# Mutations in a minibinder against a HEPN domain-containing protein

The target is a HEPN domain-containing protein: MEIEKKKFEEMLKKAEELRKSGSFDLSMEEDLSIAVMNLVSIEEHLFFTASKTKDSKYLDILNEARGIRKELLGKMIPINEGESWCISKHLLAAAMRIMEVGTKLLSENKKEEAEKMFQNAYHLYSAFWGIRLKLIDVSAGDKSNGGMKGAEENGAKKPWTVEDIVEKLVDCCKE

Starting binder: RHYTMDEAAKMLKKAADEDEESIKELVKELKKQAHSQRGMFTYFFVLFIIEVFFGEEVLKEVLQ

Computed backbone of the complex, before any changes:
């Protein structure tokens, strides 16, 4: 517990330093992740609206929404990060959709099914934050920790790096 | 009422400075208030931080 608290406190201290430097703002990043989720939904809705109405003006609005979404996602995951950029949009969109399924199941009193959906949404959203935290140098400070391996900690308390967590969460999401 | 990720992270730091039961109470409070899209994702973020920094065993215990 005490070693883990120190790592958490160091993460919070680094996040505050990055906030003051303008490199990272956790509250802004929260809103950006939710904005990206909702923009994907807007793009999908505009596609269907254009199809139903046969009115191409909705495709123009869709292109604007897509442009905004790419710009906002780029503030968190630079486009030059390759797979991370491509995957992050899908993680956020899927997490939101699955959470909405869980919410509907809950409103139908299907609590156990809803909880399974919320767990799935949690894993996908966690994978996004694992990727994002890796990019803001949480792992750069952790590079000096040397040889930390969560999988080798059978009973001893050894903190995992953000890289370890991202790999574990991505593996869980595969199957 | 909805906590932001900044507020929730500060509450988690304070709870972690006390004991694991305080973390459990915070998680229960955030879950009760997770009735909106934003509230659910703030709740998920706190669970993620607990799993990453305090471990999977602590996460399982605080969710019981």
């Amino acid at each position: 517990m005490e070693i883990e608290k120190k790592k958490f406190e160091e993460m919070l201290k680094k996040a505050e330093e990055l906030r003051k430097s303008g490199s990272f703002d956790l509250s802004m990043e929260e809103d950006l992740s939710i904005a990206v989720m909702n923009l994907v939904s807007i793009e999908e809705h505009l596609f269907f609206t254009a199809s139903k109405t046969k009115d191409s003006k909705y495709l123009d609005i869709l292109n604007e929404a897509r442009g905004i979404r790419k710009e906002l996602l780029g503030k968190m995951i630079p486009i030059n990060e390759g797979e991370s950029w491509c995957i992050s949009k899908h993680l956020l969109a899927a997490a939101m959709r699955i959470m909405e399924v869980g919410t509907k199941l809950l409103s139908e009193n299907k609590k156990e099914e809803a909880e399974k959906m919320f767990q799935n949404a949690y894993h996908l959203y966690s994978a996004f934050w694992g990727i994002r935290l890796k990019l803001i140098d949480v792992s750069a400070g952790d590079k000096s920790n040397g040889g930390m391996k969560g999988a080798e900690e059978n009973g001893a308390k050894k903190p995992w790096t953000v890289e370890d967590i991202v790999e574990k969460l991505v593996d869980c999401c595969k199957e | 009422r909805h906590y932001t990720m900044d507020e929730a992270a500060k509450m988690l730091k304070k709870a972690a400075d006390e004991d694991e039961e305080s973390i459990k109470e915070l998680v229960k409070e955030l879950k009760k208030q997770a009735h909106s899209q934003r509230g659910m994702f703030t709740y998920f973020f706190v669970l993620f931080i607990i799993e990453v920094f305090f471990g999977e065993e602590v996460l399982k215990e605080v969710l019981q």

All structures and outcomes here are computed predictions, and none has been tested by experiment.

## Design 1: K13→F and F44→G

With K13→F and F44→G in the binder, predicted affinity decreases sharply from the start, and no reliable pose emerges. In the starting binder, K13 in helix 1 lies against target F8, E9 and L12, while F44 in helix 3 meets target F118, A121, Y122 and Y125. Glycine probably leaves that aromatic patch uncovered and loosens the helix, though the two mutations are not separated.

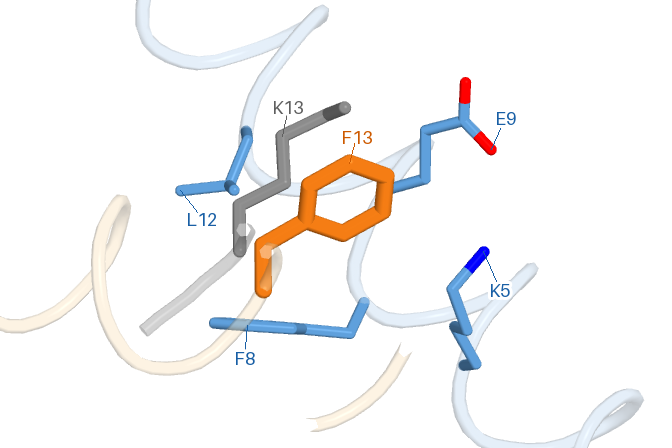
Binder K13→F near target K5, F8, E9 and L12, with the old side chain gray, the new one orange and target residues blue. These views use one predicted model apiece and draw its polar contacts as dashes; some don't hold up in repeat predictions, and the text doesn't count them.

## Design 2: E20→L

E20→L, in helix 2, is computed to be favorable. Glutamate touches only target M1, whereas leucine also reaches I3, plausibly a better match for two nonpolar side chains. Binder D17 also gains a salt bridge with target K5. This design becomes the running best.

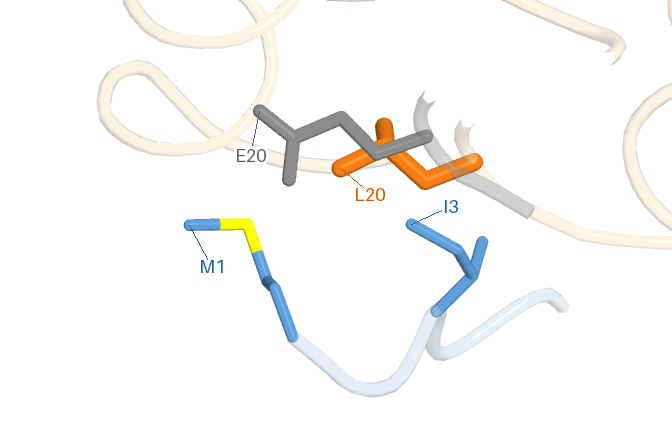
Binder E20→L beside target M1 and I3.

## Design 3: F41→Q

The modelled interaction gets much weaker with F41→Q in helix 3. Glutamine keeps target M37 and Y125, with a backbone hydrogen bond to the latter, but gives up A95 and M99. Binder Q37 also loses target N38 and M99. Reduced cover of this nonpolar surface is a likely cost in this setting.

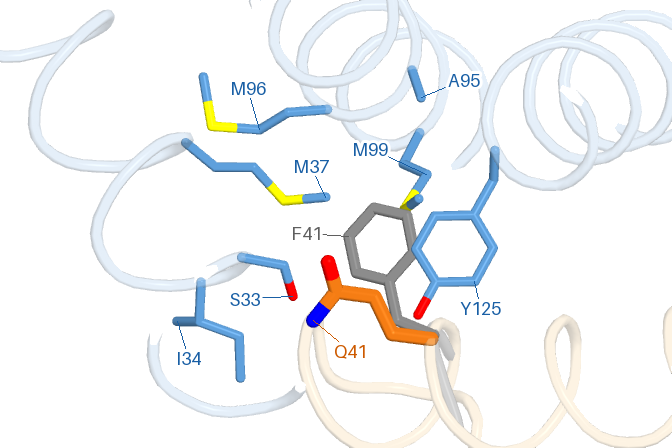
Binder F41→Q among target M37, A95, M99 and Y125.

## Design 4: V52→Y

V52→Y scores far below the running best. The helix 3 valine only grazes target A140, while tyrosine rests on target P159 and W160 and hydrogen-bonds to the W160 backbone. These added contacts do not explain the decline.

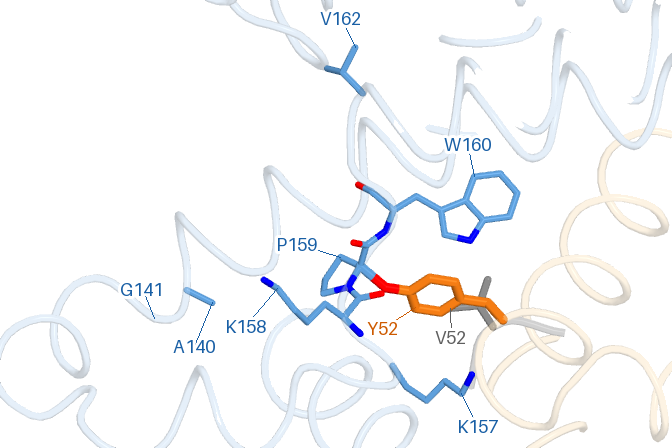
Binder V52→Y with target A140, P159 and W160.

## Design 5: Y3→Q, F41→H and F44→L

Together, Y3→Q, F41→H and F44→L are computed to be strongly unfavorable, leaving the binder's placement uncertain. Binder Y3, in a loop, hardly reaches target E30, but the two phenylalanines cover a target surface including M37, M99, F118 and Y125. Exchanging them for a polar ring and a smaller side chain seems the likelier cause.

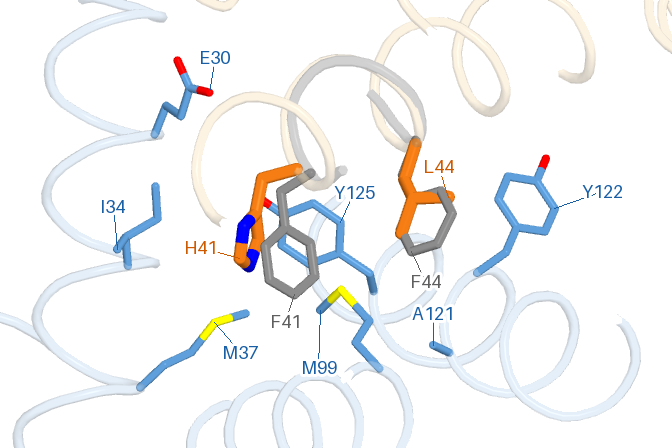
Binder F41→H and F44→L facing target M37, M99, Y122 and Y125.

## Design 6: F48→Y and F54→H

The design with F48→Y and F54→H is expected to be a much weaker binder, with no dependable pose. In helix 3, F48 sits against target S126, W129, G130 and L133, and F54 against target I3, E4, K5 and F8. Both replacements add polar groups that may be costly to bury, and either could be responsible.

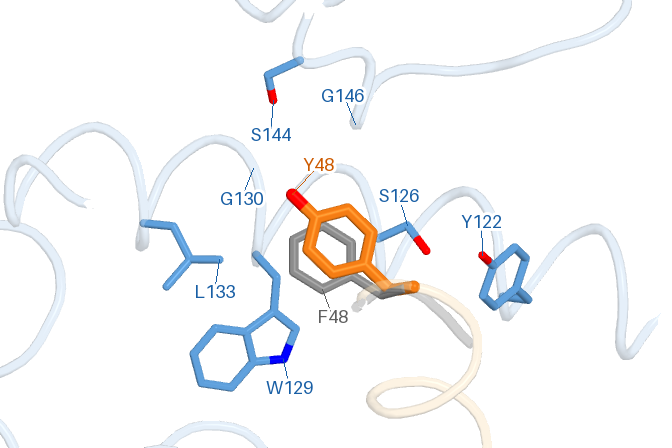
Binder F48→Y near target S126, W129, G130 and L133.

## Design 7: I49→N

Predicted affinity decreases steeply with I49→N, and the complex is no longer well defined. The helix 3 isoleucine contacts target F8 and M11. Asparagine is similar in size, so its amide, poorly satisfied by these nonpolar neighbors, is the probable problem.

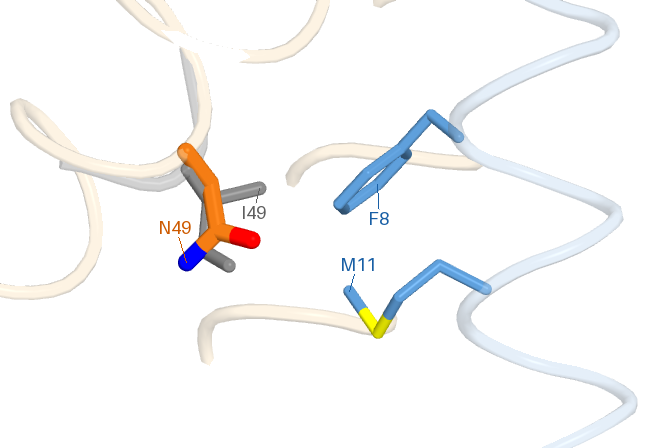
Binder I49→N beside target F8 and M11.

## Design 8: L12→I, Q37→M and F53→M

Combining L12→I, Q37→M and F53→M makes the modelled interaction much weaker and shifts the pose. Binder position 12 loses its hold on target F8. Binder M37 retains target M96 and M99 but lacks the hydrogen bond to N38. Binder F53 spans target K7, F8, M11, L133 and A140, of which methionine keeps only F8. Any of these losses could contribute.

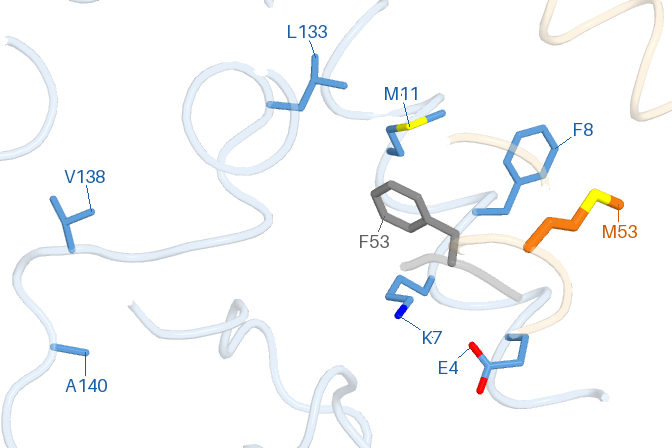
Binder F53→M among target K7, F8, M11, L133 and A140.

## Design 9: I49→H

I49→H is computed to be highly unfavorable and yields no trustworthy pose. Like asparagine, histidine puts polar atoms where isoleucine meets target F8 and M11, and its flat ring may also fit badly.

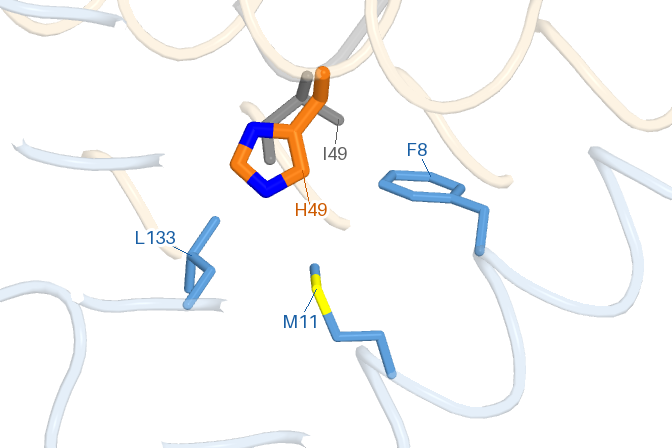
Binder I49→H with target F8, M11 and L133.

## Design 10: I23→L, F44→M and F45→Y

The design carrying I23→L, F44→M and F45→Y scores far below the running best. Binder position 23 lets go of target I3, position 44 trades target F118 for M99, and position 45 keeps target W129 but trades L26 for E30. Binder M5 loses target W129 and its backbone hydrogen bond to E30, suggesting that the new hydroxyl may disturb this shared site.

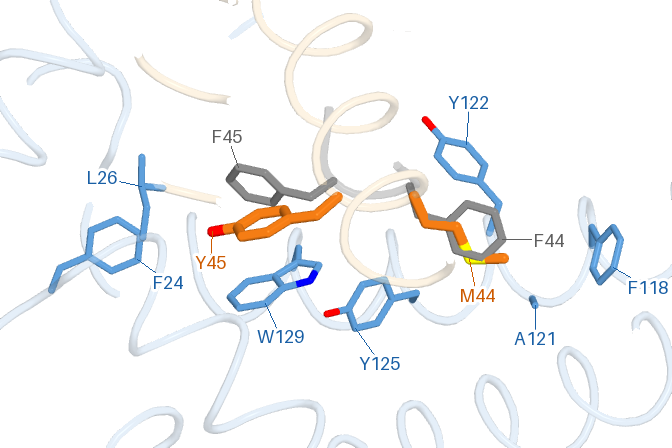
Binder F44→M and F45→Y facing target L26, F118, Y122, Y125 and W129.

## Design 11: M5→F and L12→Y

With M5→F and L12→Y, predicted affinity decreases greatly, and the binder cannot be placed reliably. In helix 1, M5 lies among target L26, E30, Y125 and W129, while L12 touches target F8. Two bulkier side chains may crowd this face, but neither is tested alone.

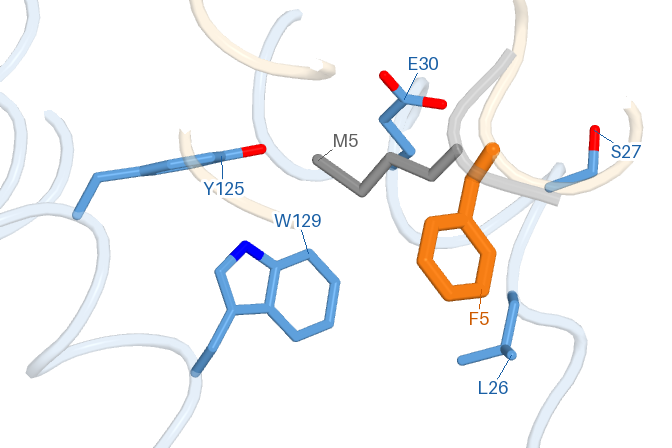
Binder M5→F near target L26, E30, Y125 and W129.

## Design 12: T4→N and I49→L

The modelled interaction gets stronger with T4→N and I49→L, and both are carried forward. Binder loop position 4 still only brushes target S27 and E30, and leucine meets target F8 and M11 as isoleucine does. Leucine generally suits helices better, but the unchanged contacts do not reveal which mutation helps.

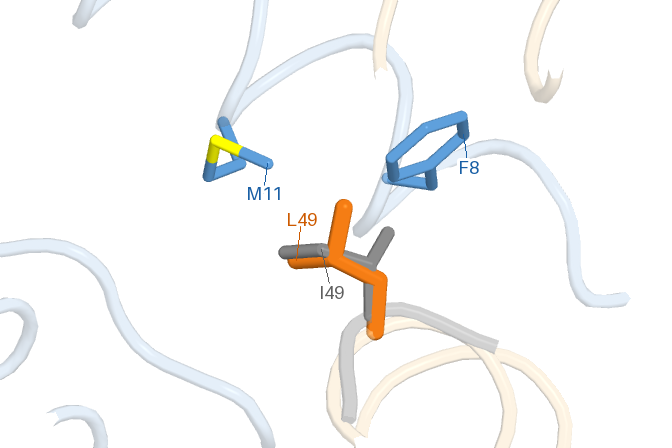
Binder I49→L beside target F8 and M11.

## Design 13: K13→M, F41→M and F44→L

K13→M, F41→M and F44→L give a design expected to be a weaker binder. Binder M13 adds target F8 and E9, and binder M41 exchanges target A95 for I34. Binder L44 keeps target Y122 and Y125 but loses F118 and A121, while binder Q37 and M40 leave target M99. These losses apparently outweigh the gains.

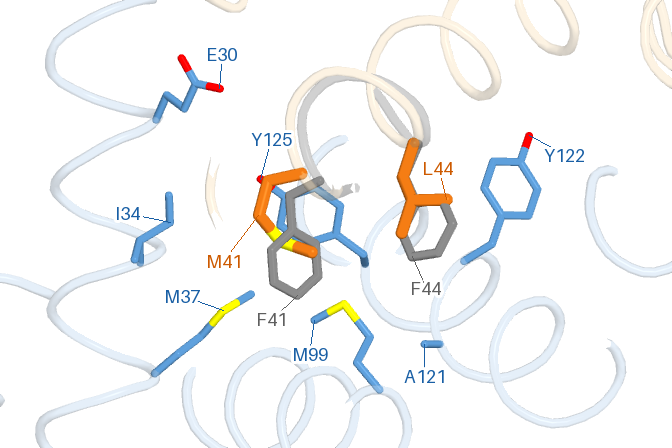
Binder F41→M and F44→L with target I34, M37, M99, Y122 and Y125.

## Design 14: M5→F, A9→V and F41→Q

Predicted affinity increases with M5→F, A9→V and F41→Q, making this the running best. Binder F5 keeps target L26, E30 and W129, though not Y125, and binder V9 firms up a marginal contact with target L26. Binder Q41 holds only target Y125, while binder F44 picks up target M99.

Both M5→F and F41→Q appear earlier in much poorer designs. Valine or the inherited N4 and L49 may change how they fit, but no variant isolates the cause.

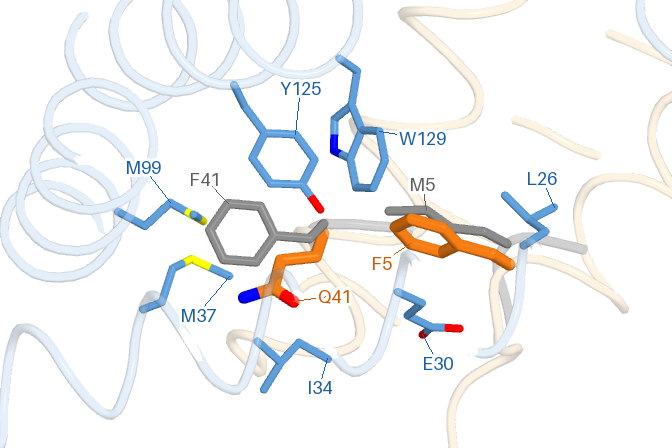
Binder M5→F and F41→Q among target L26, E30, M99, Y125 and W129.

## Design 15: A16→I, F54→Y and E57→S

A16→I, F54→Y and E57→S are together computed to be very unfavorable. Binder I16 adds target F8, and binder S57 loses a faint contact with target M1. Binder Y54 hydrogen-bonds to the backbone of target E4 but abandons I3 and K5. Binder Q37 also loses target M96 and M99. The new bond may not repay the lost packing.

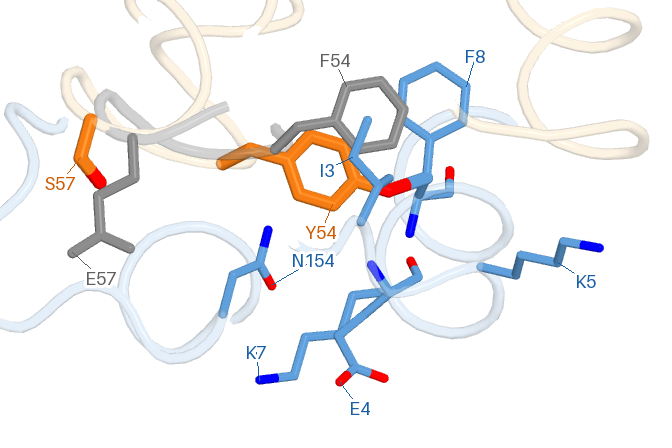
Binder F54→Y and E57→S near target I3, E4, K5 and F8.

## Design 16: L49→Y

L49→Y scores far below the running best, with no convincing pose. Although leucine now only skims target F8 and M11, the site probably cannot accommodate a large ring with a polar tip.

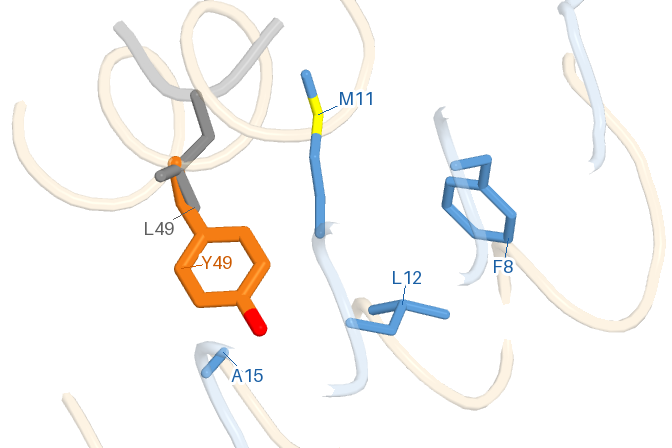
Binder L49→Y with target F8, M11, L12 and A15.

## Design 17: L49→V, E51→A and L59→M

With L49→V, E51→A and L59→M, the modelled interaction gets far weaker and its geometry uncertain. Valine shortens the side chain facing target F8 and M11, and alanine cannot make glutamate's hydrogen bond to target Y122. Binder L59, in helix 4, scarcely reaches that tyrosine. Their separate effects are unknown.

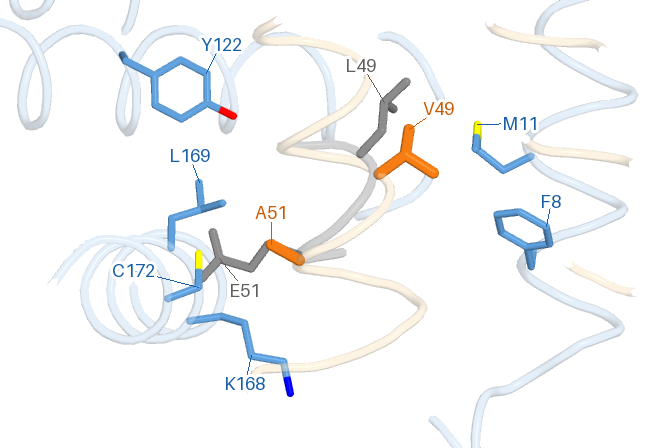
Binder L49→V and E51→A with target F8, M11 and Y122.

## Design 18: V58→T

Predicted affinity is essentially unchanged by V58→T, and the running best keeps valine. A slight contact from helix 4 to target M1 disappears, as do those of binder A16 with target K5 and binder E61 with target M1. These contacts seem to matter little.

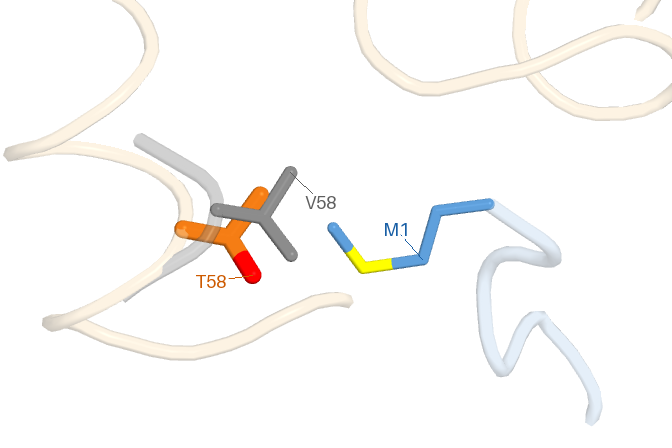
Binder V58→T beside target M1.

## Design 19: F5→I and F45→Q

A much weaker binder is expected from F5→I and F45→Q. Both binder positions lose target W129, and position 5 also loses its backbone hydrogen bond to target E30. Glutamine leaves target L26 for E30 and Y125. Its hydrogen bond to that tyrosine probably cannot replace the aromatic packing.

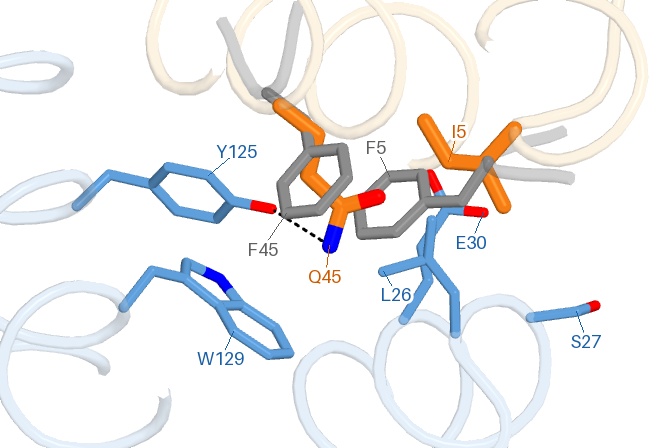
Binder F5→I and F45→Q near target L26, E30, Y125 and W129.

## What the target wants from a binder

Design 14 is the overall best, scoring far above the start with a confidently predicted interface. It carries T4→N, M5→F, A9→V, E20→L, F41→Q and I49→L.

Final binder: RHYNFDEAVKMLKKAADEDLESIKELVKELKKQAHSQRGMQTYFFVLFLIEVFFGEEVLKEVLQ

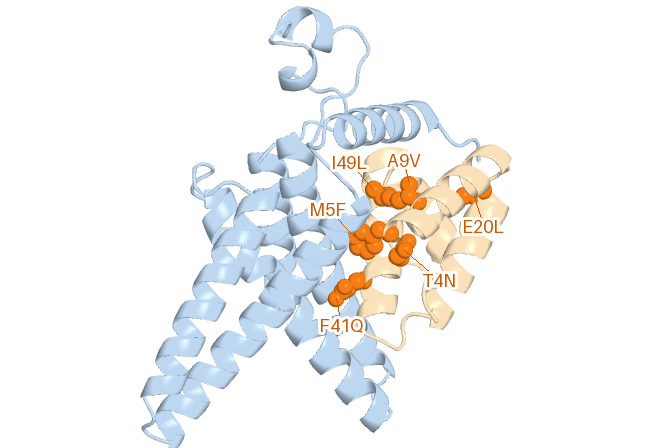
The final complex, with the target pale blue, the binder pale orange and side chains that differ from the start as orange spheres.

The predictions favor an aromatic face on binder helix 3. Binder F44 covers target F118, Y122 and Y125, binder F45 and F48 meet target W129, and binder F53 and F54 meet target F8. Every design replacing one of these rings fares worse, though always alongside other mutations.

They also favor aliphatic side chains elsewhere on the binder: leucine at 20 against target M1 and I3, and leucine or isoleucine at 49 near target F8 and M11. Binder F5 and V9, against target L26, are favored as a set with Q41, a glutamine that is strongly disfavored when introduced alone.

The predictions argue against polar or aromatic residues at binder position 49, tyrosine at 52, and trading nonpolar packing for a new hydrogen bond without compensation nearby.